The target is a DUF1735 domain-containing protein from Alistipes.

Target sequence: MIQKIGFILTVATALLLSSCKKDEPYDHPFVYVIQADDAAYAATSTVSTQATVVRTYNICLSSKELTENLVVDYSFTVGDGLKAGVDFERVTTGNQIVFVPGVYSMPIRIRWLPNAVDASKDNSVTIRIENTSLGFTIGFPGPDQLSRQHTIRKVNM

Starting binder sequence: MSYVEEAREALRRIREDNTPEVWSRAIAAAVKLSRLLRSGEVPEEDREELAEIVEELKKEAGLR

Computed backbone of the complex, before any changes:
């Protein structure tokens, strides 16, 4: 049972009484990655070199409720200006996450560490979605596959 | 065309005919306009209305 009665009333007035499938949200599922709770869906973010901070990056699912588990493979790429154990530590390790039915967001957490960077180097980490077990669209629909990856730049500030 | 008009048009189209192409454009519009709202590039007088339409567009397109 859907607890979106207000939505149904908004959409349903004349059309849902005789309606077709267009009363439902689309059913072309996709996955994307953003910094947690970023309503602007930015493809990049920054983190300071000056303090220890844990940041959360979510792999998110936009779909109807799953009827089986969705396995998502991702890559974690470190630019040549950063070193694990010095500039950051992976709190979430490995390269795979699993969505069970009813779950729409899974966290990837990084602990950023205080250590200045060489601005002339690639001081970034990129989380990139590489595959889904059910063939879901990777990134926002469209030719650019926006937010199939998220890049974090560590900056001296 | 203003960003508000762009959002209204995308919302109208997905409500009329939710084809893969229309849906894809609706998602792209919602993301683009959300980024513009964050960056402060939307005229102040339009921000509240645009934000409301963008939230409706996300809902119609199934963007969580």
């Amino acid at each position: 049972m859907i607890q979106k009665i207000g939505f149904i009333l908004t959409v349903a007035t004349a059309l849902l009484l005789s309606s077709c499938k267009k009363d439902e949200p689309y059913d072309h599922p996709f996955v994307y990655v953003i910094q947690a709770d970023d309503a602007a869906y930015a493809a990049t973010s920054t983190v300071s070199t000056q303090a220890t901070v844990v940041r959360t990056y979510n792999i998110c699912l936009s779909s109807k409720e799953l009827t089986e588990n969705l396995v998502v493979d991702y890559s974690f790429t470190v630019g040549d200006g950063l070193k694990a154990g010095v500039d950051f530590e992976r709190v979430t390790t490995g390269n795979q996450i699993v969505f069970v039915p009813g779950v729409y967001s899974m966290p990837i957490r990084i602990r950023w560490l205080p250590n200045a960077v060489d601005a002339s180097k690639d001081n970034s980490v990129t989380i990139r979605i590489e595959n889904t077990s059910l063939g879901f669209t990777i990134g926002f629909p469209g030719p650019d596959q926006l937010s199939r990856q998220h890049t974090i730049r560590k900056v001296n500030m | 065309m203003s960003y508000v008009e762009e959002a209204r048009e995308a919302l109208r189209r997905i409500r009329e005919d939710n084809t893969p192409e229309v849906w894809s454009r609706a998602i792209a519009a919602a993301v683009k306009l959300s980024r513009l709202l964050r960056s402060g590039e939307v005229p102040e007088e339009d921000r509240e209305e645009l934000a409301e339409i963008v939230e409706e567009l996300k809902k119609e397109a199934g963007l969580r």

Every structure here is a prediction, and every binding outcome is inferred from those structures, with nothing measured.

The first round makes the mutation W23E in the binder's second helix, where the tryptophan rests against the target's Y26, H28, F30 and P141. The variant ranks far lower than the starting design. It has no reliable bound pose, probably because a charged carboxylate is a poor substitute for a broad ring on this largely aromatic surface.

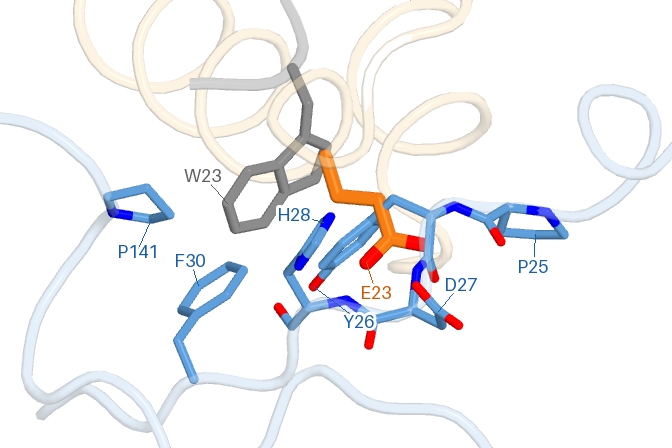
W23E is overlaid on the earlier pose, with the old side chain gray, the new one orange and target residues, including Y26, H28, F30 and P141, blue. Only one of the repeated predictions is pictured each time, with dashes for its possible hydrogen bonds; the description keeps to bonds found in a majority of the models.

Round 2 tries K58E in the binder's third helix, replacing a lysine that lies against the target's Y41. Predicted affinity falls, and the binder's placement becomes uncertain. Lysine's long carbon chain and positive tip can both suit an aromatic ring, so a shorter, negative side chain may be a poor partner.

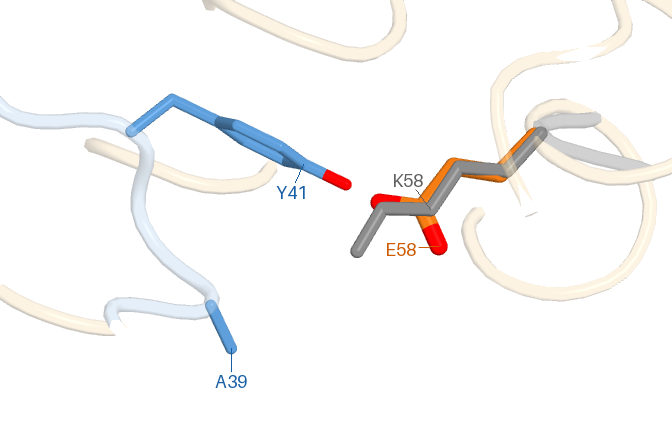
K58E is overlaid on the earlier pose beside the target's A39 and Y41.

Round 3 returns to the binder tryptophan that touches the target's Y26, H28, F30 and P141, this time with W23S. The predicted effect is strongly negative, and no dependable pose emerges. Serine is neutral, which suggests that losing the ring is costly even without an added charge.

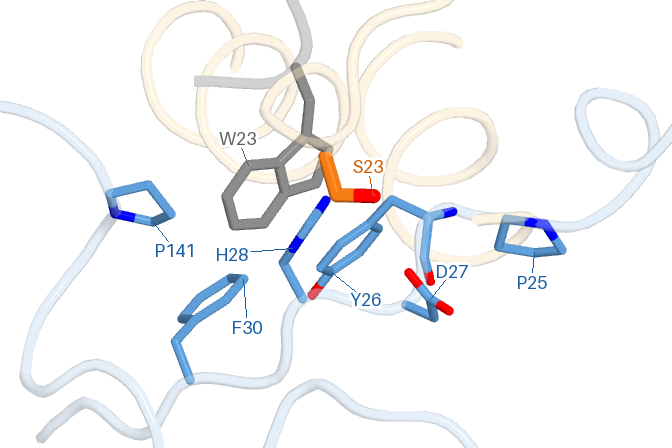
W23S is overlaid on the earlier pose near the target's Y26, H28, F30 and P141.

In round 4, S24Y replaces a second-helix serine that only grazes the target's P141 and G142. The ranking is essentially unchanged, so the starting design remains the best so far. The tyrosine lies along the target's P141, G142 and P143, but this extra contact brings no clear benefit.

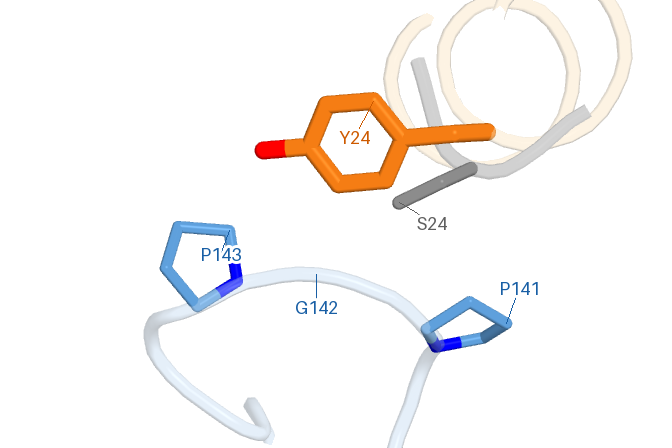
S24Y is shown with the target's P141, G142 and P143.

Round 5 pairs P20W with V31Y, both in the second helix. The proline brushes the target's H28, while the valine sits against its Y41 and F140. This variant is predicted to bind more weakly. Its pose is unresolved; either large ring could crowd the interface, and the pair cannot tell us which.

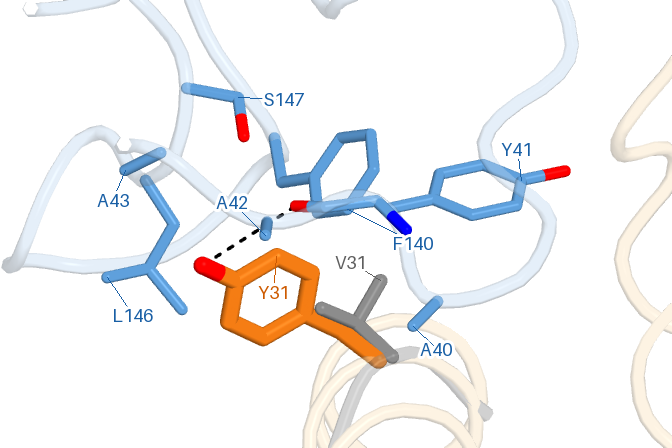
V31Y is shown among target residues including A40, Y41, F140 and L146.

Round 6 changes that same binder proline, at the fringe of the target's H28, with P20Q. Predicted affinity holds about level, and the mutation is not kept. The glutamine only skims the target's Y26 and H28, and a new backbone hydrogen bond from binder R64 to target Y41 makes no evident difference.

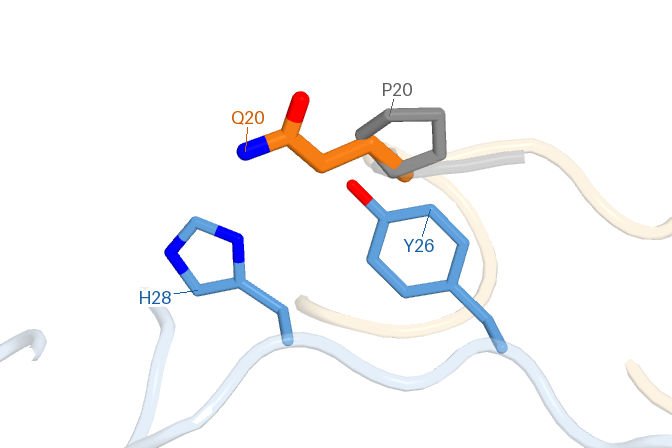
P20Q is shown beside the target's Y26 and H28.

Round 7 combines E60D and L63M. The third-helix glutamate hardly reaches the target's P25, whereas the leucine, in the binder's tail, nestles among the target's F30, Y32, Y41 and F140. The predicted effect is neutral, and neither mutation is retained. The aspartate makes no lasting contact, and the methionine holds only the target's Y41 and F140. A flexible hydrophobic chain seems acceptable here, at least in this pairing.

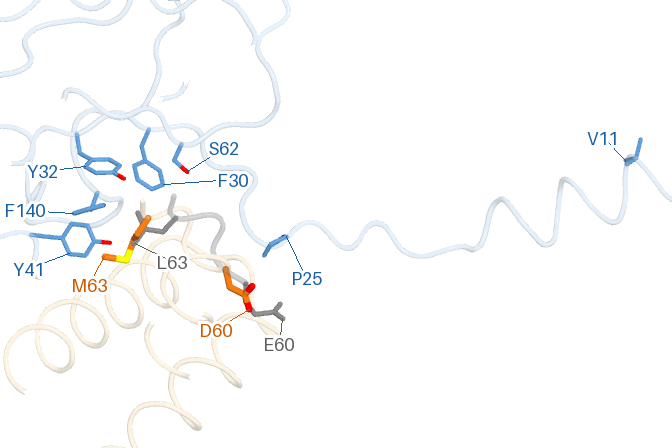
L63M and E60D are shown with target residues including P25, F30, Y32, Y41 and F140.

Round 8 brings S24W together with E60M. Both original residues make only glancing contact, the serine with the target's P141 and G142, the glutamate with its P25. The variant ranks higher and becomes the best design so far, carrying both mutations forward. W24 covers the target's P141, G142 and P143, M60 lightly touches its P25 and Y26, and binder R35 gains a hydrogen bond to the backbone of target A40. A broad ring plausibly suits that proline-rich loop, but tyrosine reached the same residues without a gain, and neither mutation is tested alone.

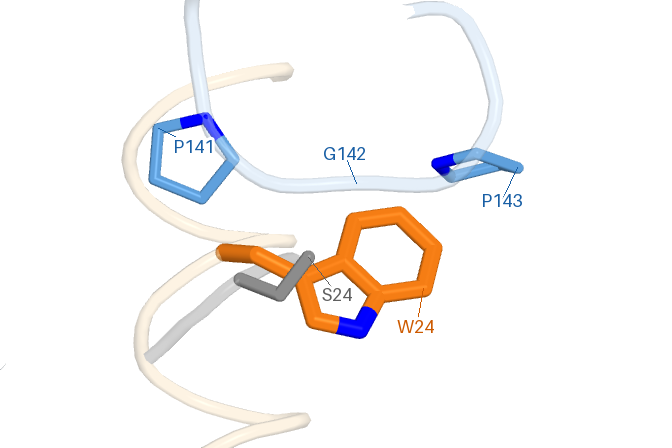
S24W is shown against the target's P141, G142 and P143.

In round 9, L63Y alters the binder leucine lodged among the target's F30, Y32, Y41 and F140. Predicted affinity drops sharply relative to the best design so far. No convincing pose remains. Since methionine was tolerated, the rigid ring or its hydroxyl may be what this aromatic cluster cannot accommodate.

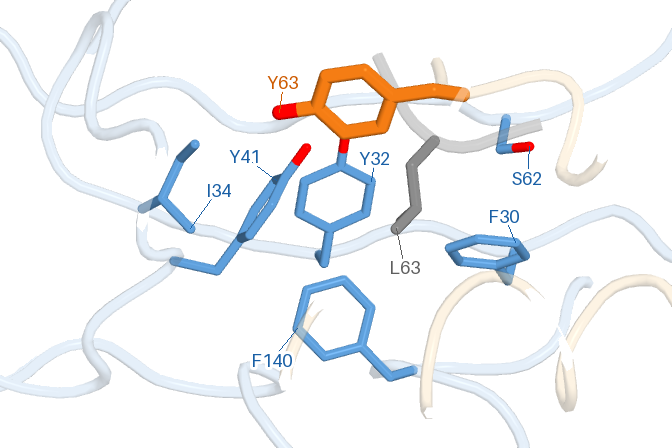
L63Y is overlaid on the earlier pose among target residues including F30, Y32, Y41 and F140.

Round 10 tests P20E, at a proline that now has no persistent contact with the target. The variant is predicted to bind more tightly, and P20E joins the best design so far. The glutamate lies against the target's Y26, although binder R35 loses its hydrogen bond to target A40 and binder L63 leaves target Y32. Glutamine made no difference in the starting design, so the charge may matter, perhaps by stabilizing the start of the helix. The contacts alone do not settle this.

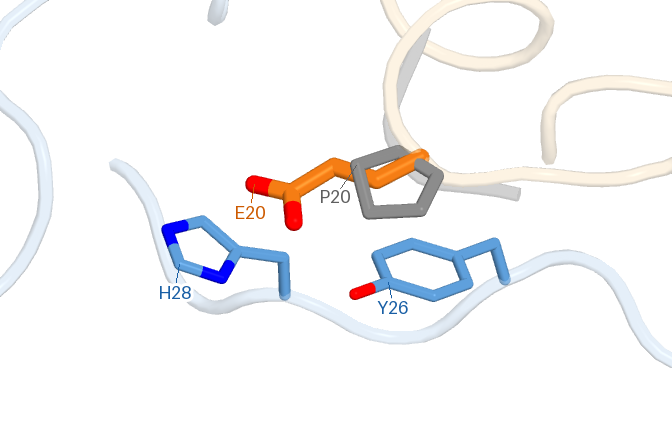
P20E is shown beside the target's Y26 and H28.

Round 11 introduces A28I at a second-helix alanine that makes no regular contact with the target. The predicted effect is positive, and the mutation is carried forward. Isoleucine reaches the target's L146, likely extending the hydrophobic interface across a gap that alanine was too short to span.

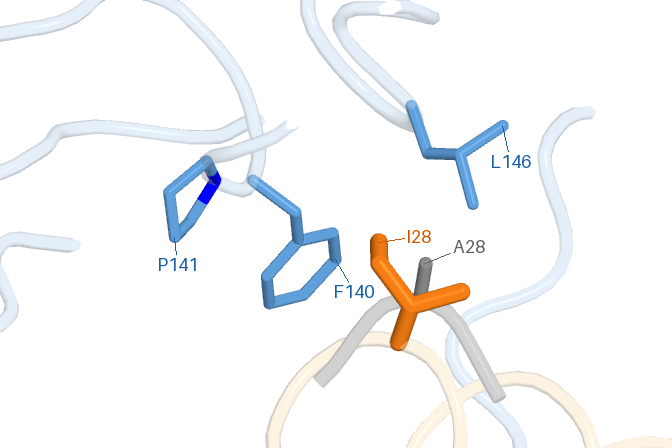
A28I is shown with the target's F140, P141 and L146.

Round 12 makes W23A. In the best design so far, this tryptophan contacts the target's Y26, H28, F30 and P141 and also hydrogen-bonds to the backbone of Y26. The variant ranks lower. Alanine keeps only a contact with target Y26, while binder N18 loses target Y26 and binder I27 loses target P141. The ring thus appears to support its neighbors' contacts as well as its own.

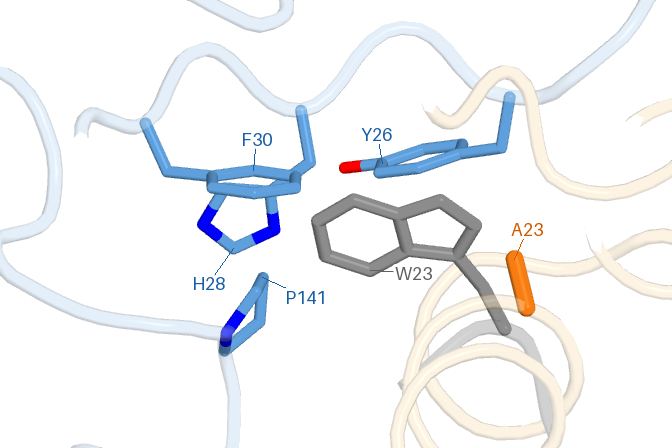
W23A is shown with the target's Y26, H28, F30 and P141.

Round 13 couples K58P with R64A. The lysine leans on and hydrogen-bonds to the target's Y41. The terminal arginine touches the target's S62 and Y104, and forms hydrogen bonds involving backbone atoms with its Y32, S62 and S63. Predicted affinity falls steeply, leaving no trustworthy pose. Proline may disrupt the third helix and alanine may loosen the tail, but their effects cannot be separated.

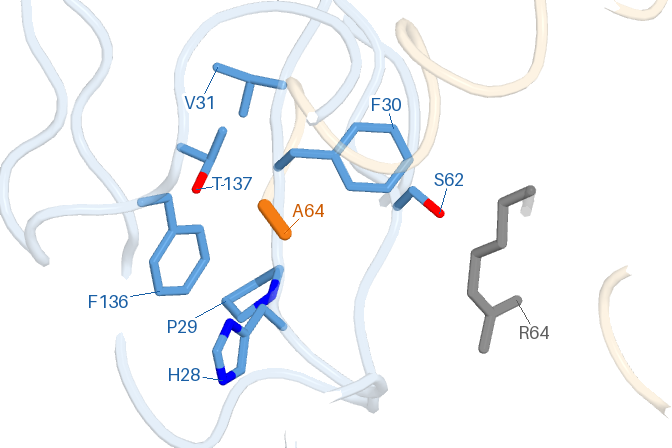
R64A is overlaid on the earlier pose near target residues including H28, F30 and S62.

Round 14 tries V31L, at the binder valine that meets the target's Y41 and F140. The variant is predicted to bind much more weakly. Leucine still touches both rings, yet binder I27 loses target F30, binder I28 loses target L146, and binder R35 loses its hydrogen bond to the backbone of target Y41. The longer side chain probably props the helix away from the surface.

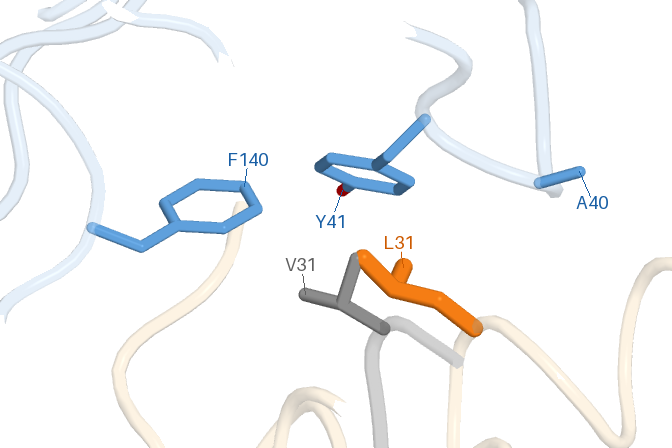
V31L is shown with the target's A40, Y41 and F140.

In round 15, I28K replaces the binder isoleucine resting on the target's L146. The predicted effect is large and negative. Lysine forms a salt bridge with the target's D144, and binder R35 gains contact with target A40. An exposed ion pair, competing with water, apparently cannot replace the hydrophobic contact.

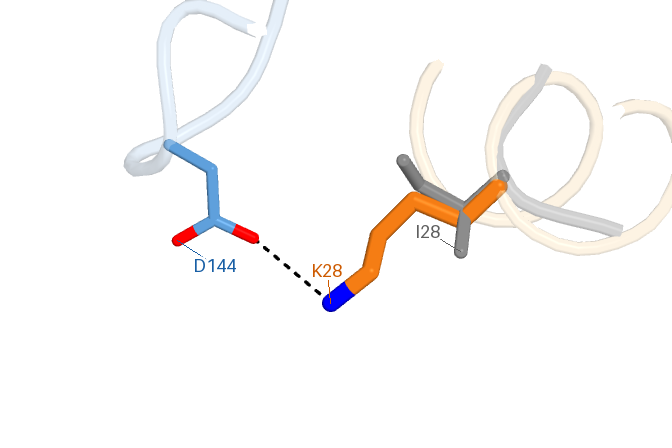
I28K is shown near the target's D144, with the old binder overlaid on the new pose.

Round 16 makes I27V and A30L in the second helix. The isoleucine touches the target's F30, F140 and P141, while the alanine has no stable target contact. The variant ranks much lower. Valine retains only target F140, leucine finds no steady partner, and binder R64 loses its backbone hydrogen bond to target Y32. Shortening the isoleucine is a plausible cause, though A30L may contribute.

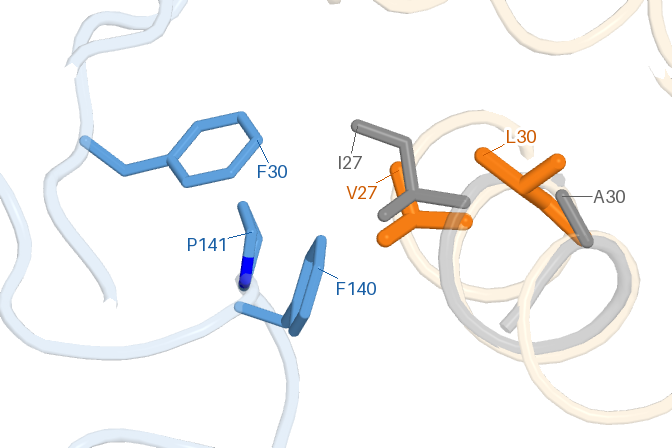
I27V and A30L are shown with the target's F30, F140 and P141.

The best design overall comes from round 11 and carries P20E, S24W, A28I and E60M. It ranks far higher than the start, and its interface is predicted with confidence.

Final binder sequence: MSYVEEAREALRRIREDNTEEVWWRAIIAAVKLSRLLRSGEVPEEDREELAEIVEELKKMAGLR

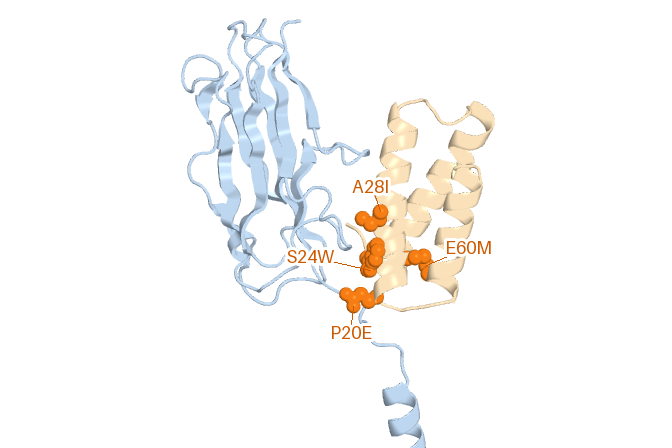
The final complex shows the target in pale blue, the binder in pale orange and the mutated side chains as orange spheres.

The predictions favor a binder whose second helix fits closely against the target's aromatic and proline-rich surface. They favor tryptophan at binder position 23 for the target's Y26, H28, F30 and P141, isoleucine at 27 for F30 and F140, compact valine at 31 for Y41 and F140, and isoleucine at 28 for L146. Glutamate is preferred at 20, and W24 with M60 is supported as a pair. Outside that helix, binder K58 suits target Y41, position 63 takes leucine or perhaps methionine, and R64 holds the tail against the target in the model. The predictions argue against small or acidic residues at 23, a negative charge at 58, extra bulk at 31, tyrosine at 63, and trading the hydrophobic contact at 28 for a salt bridge.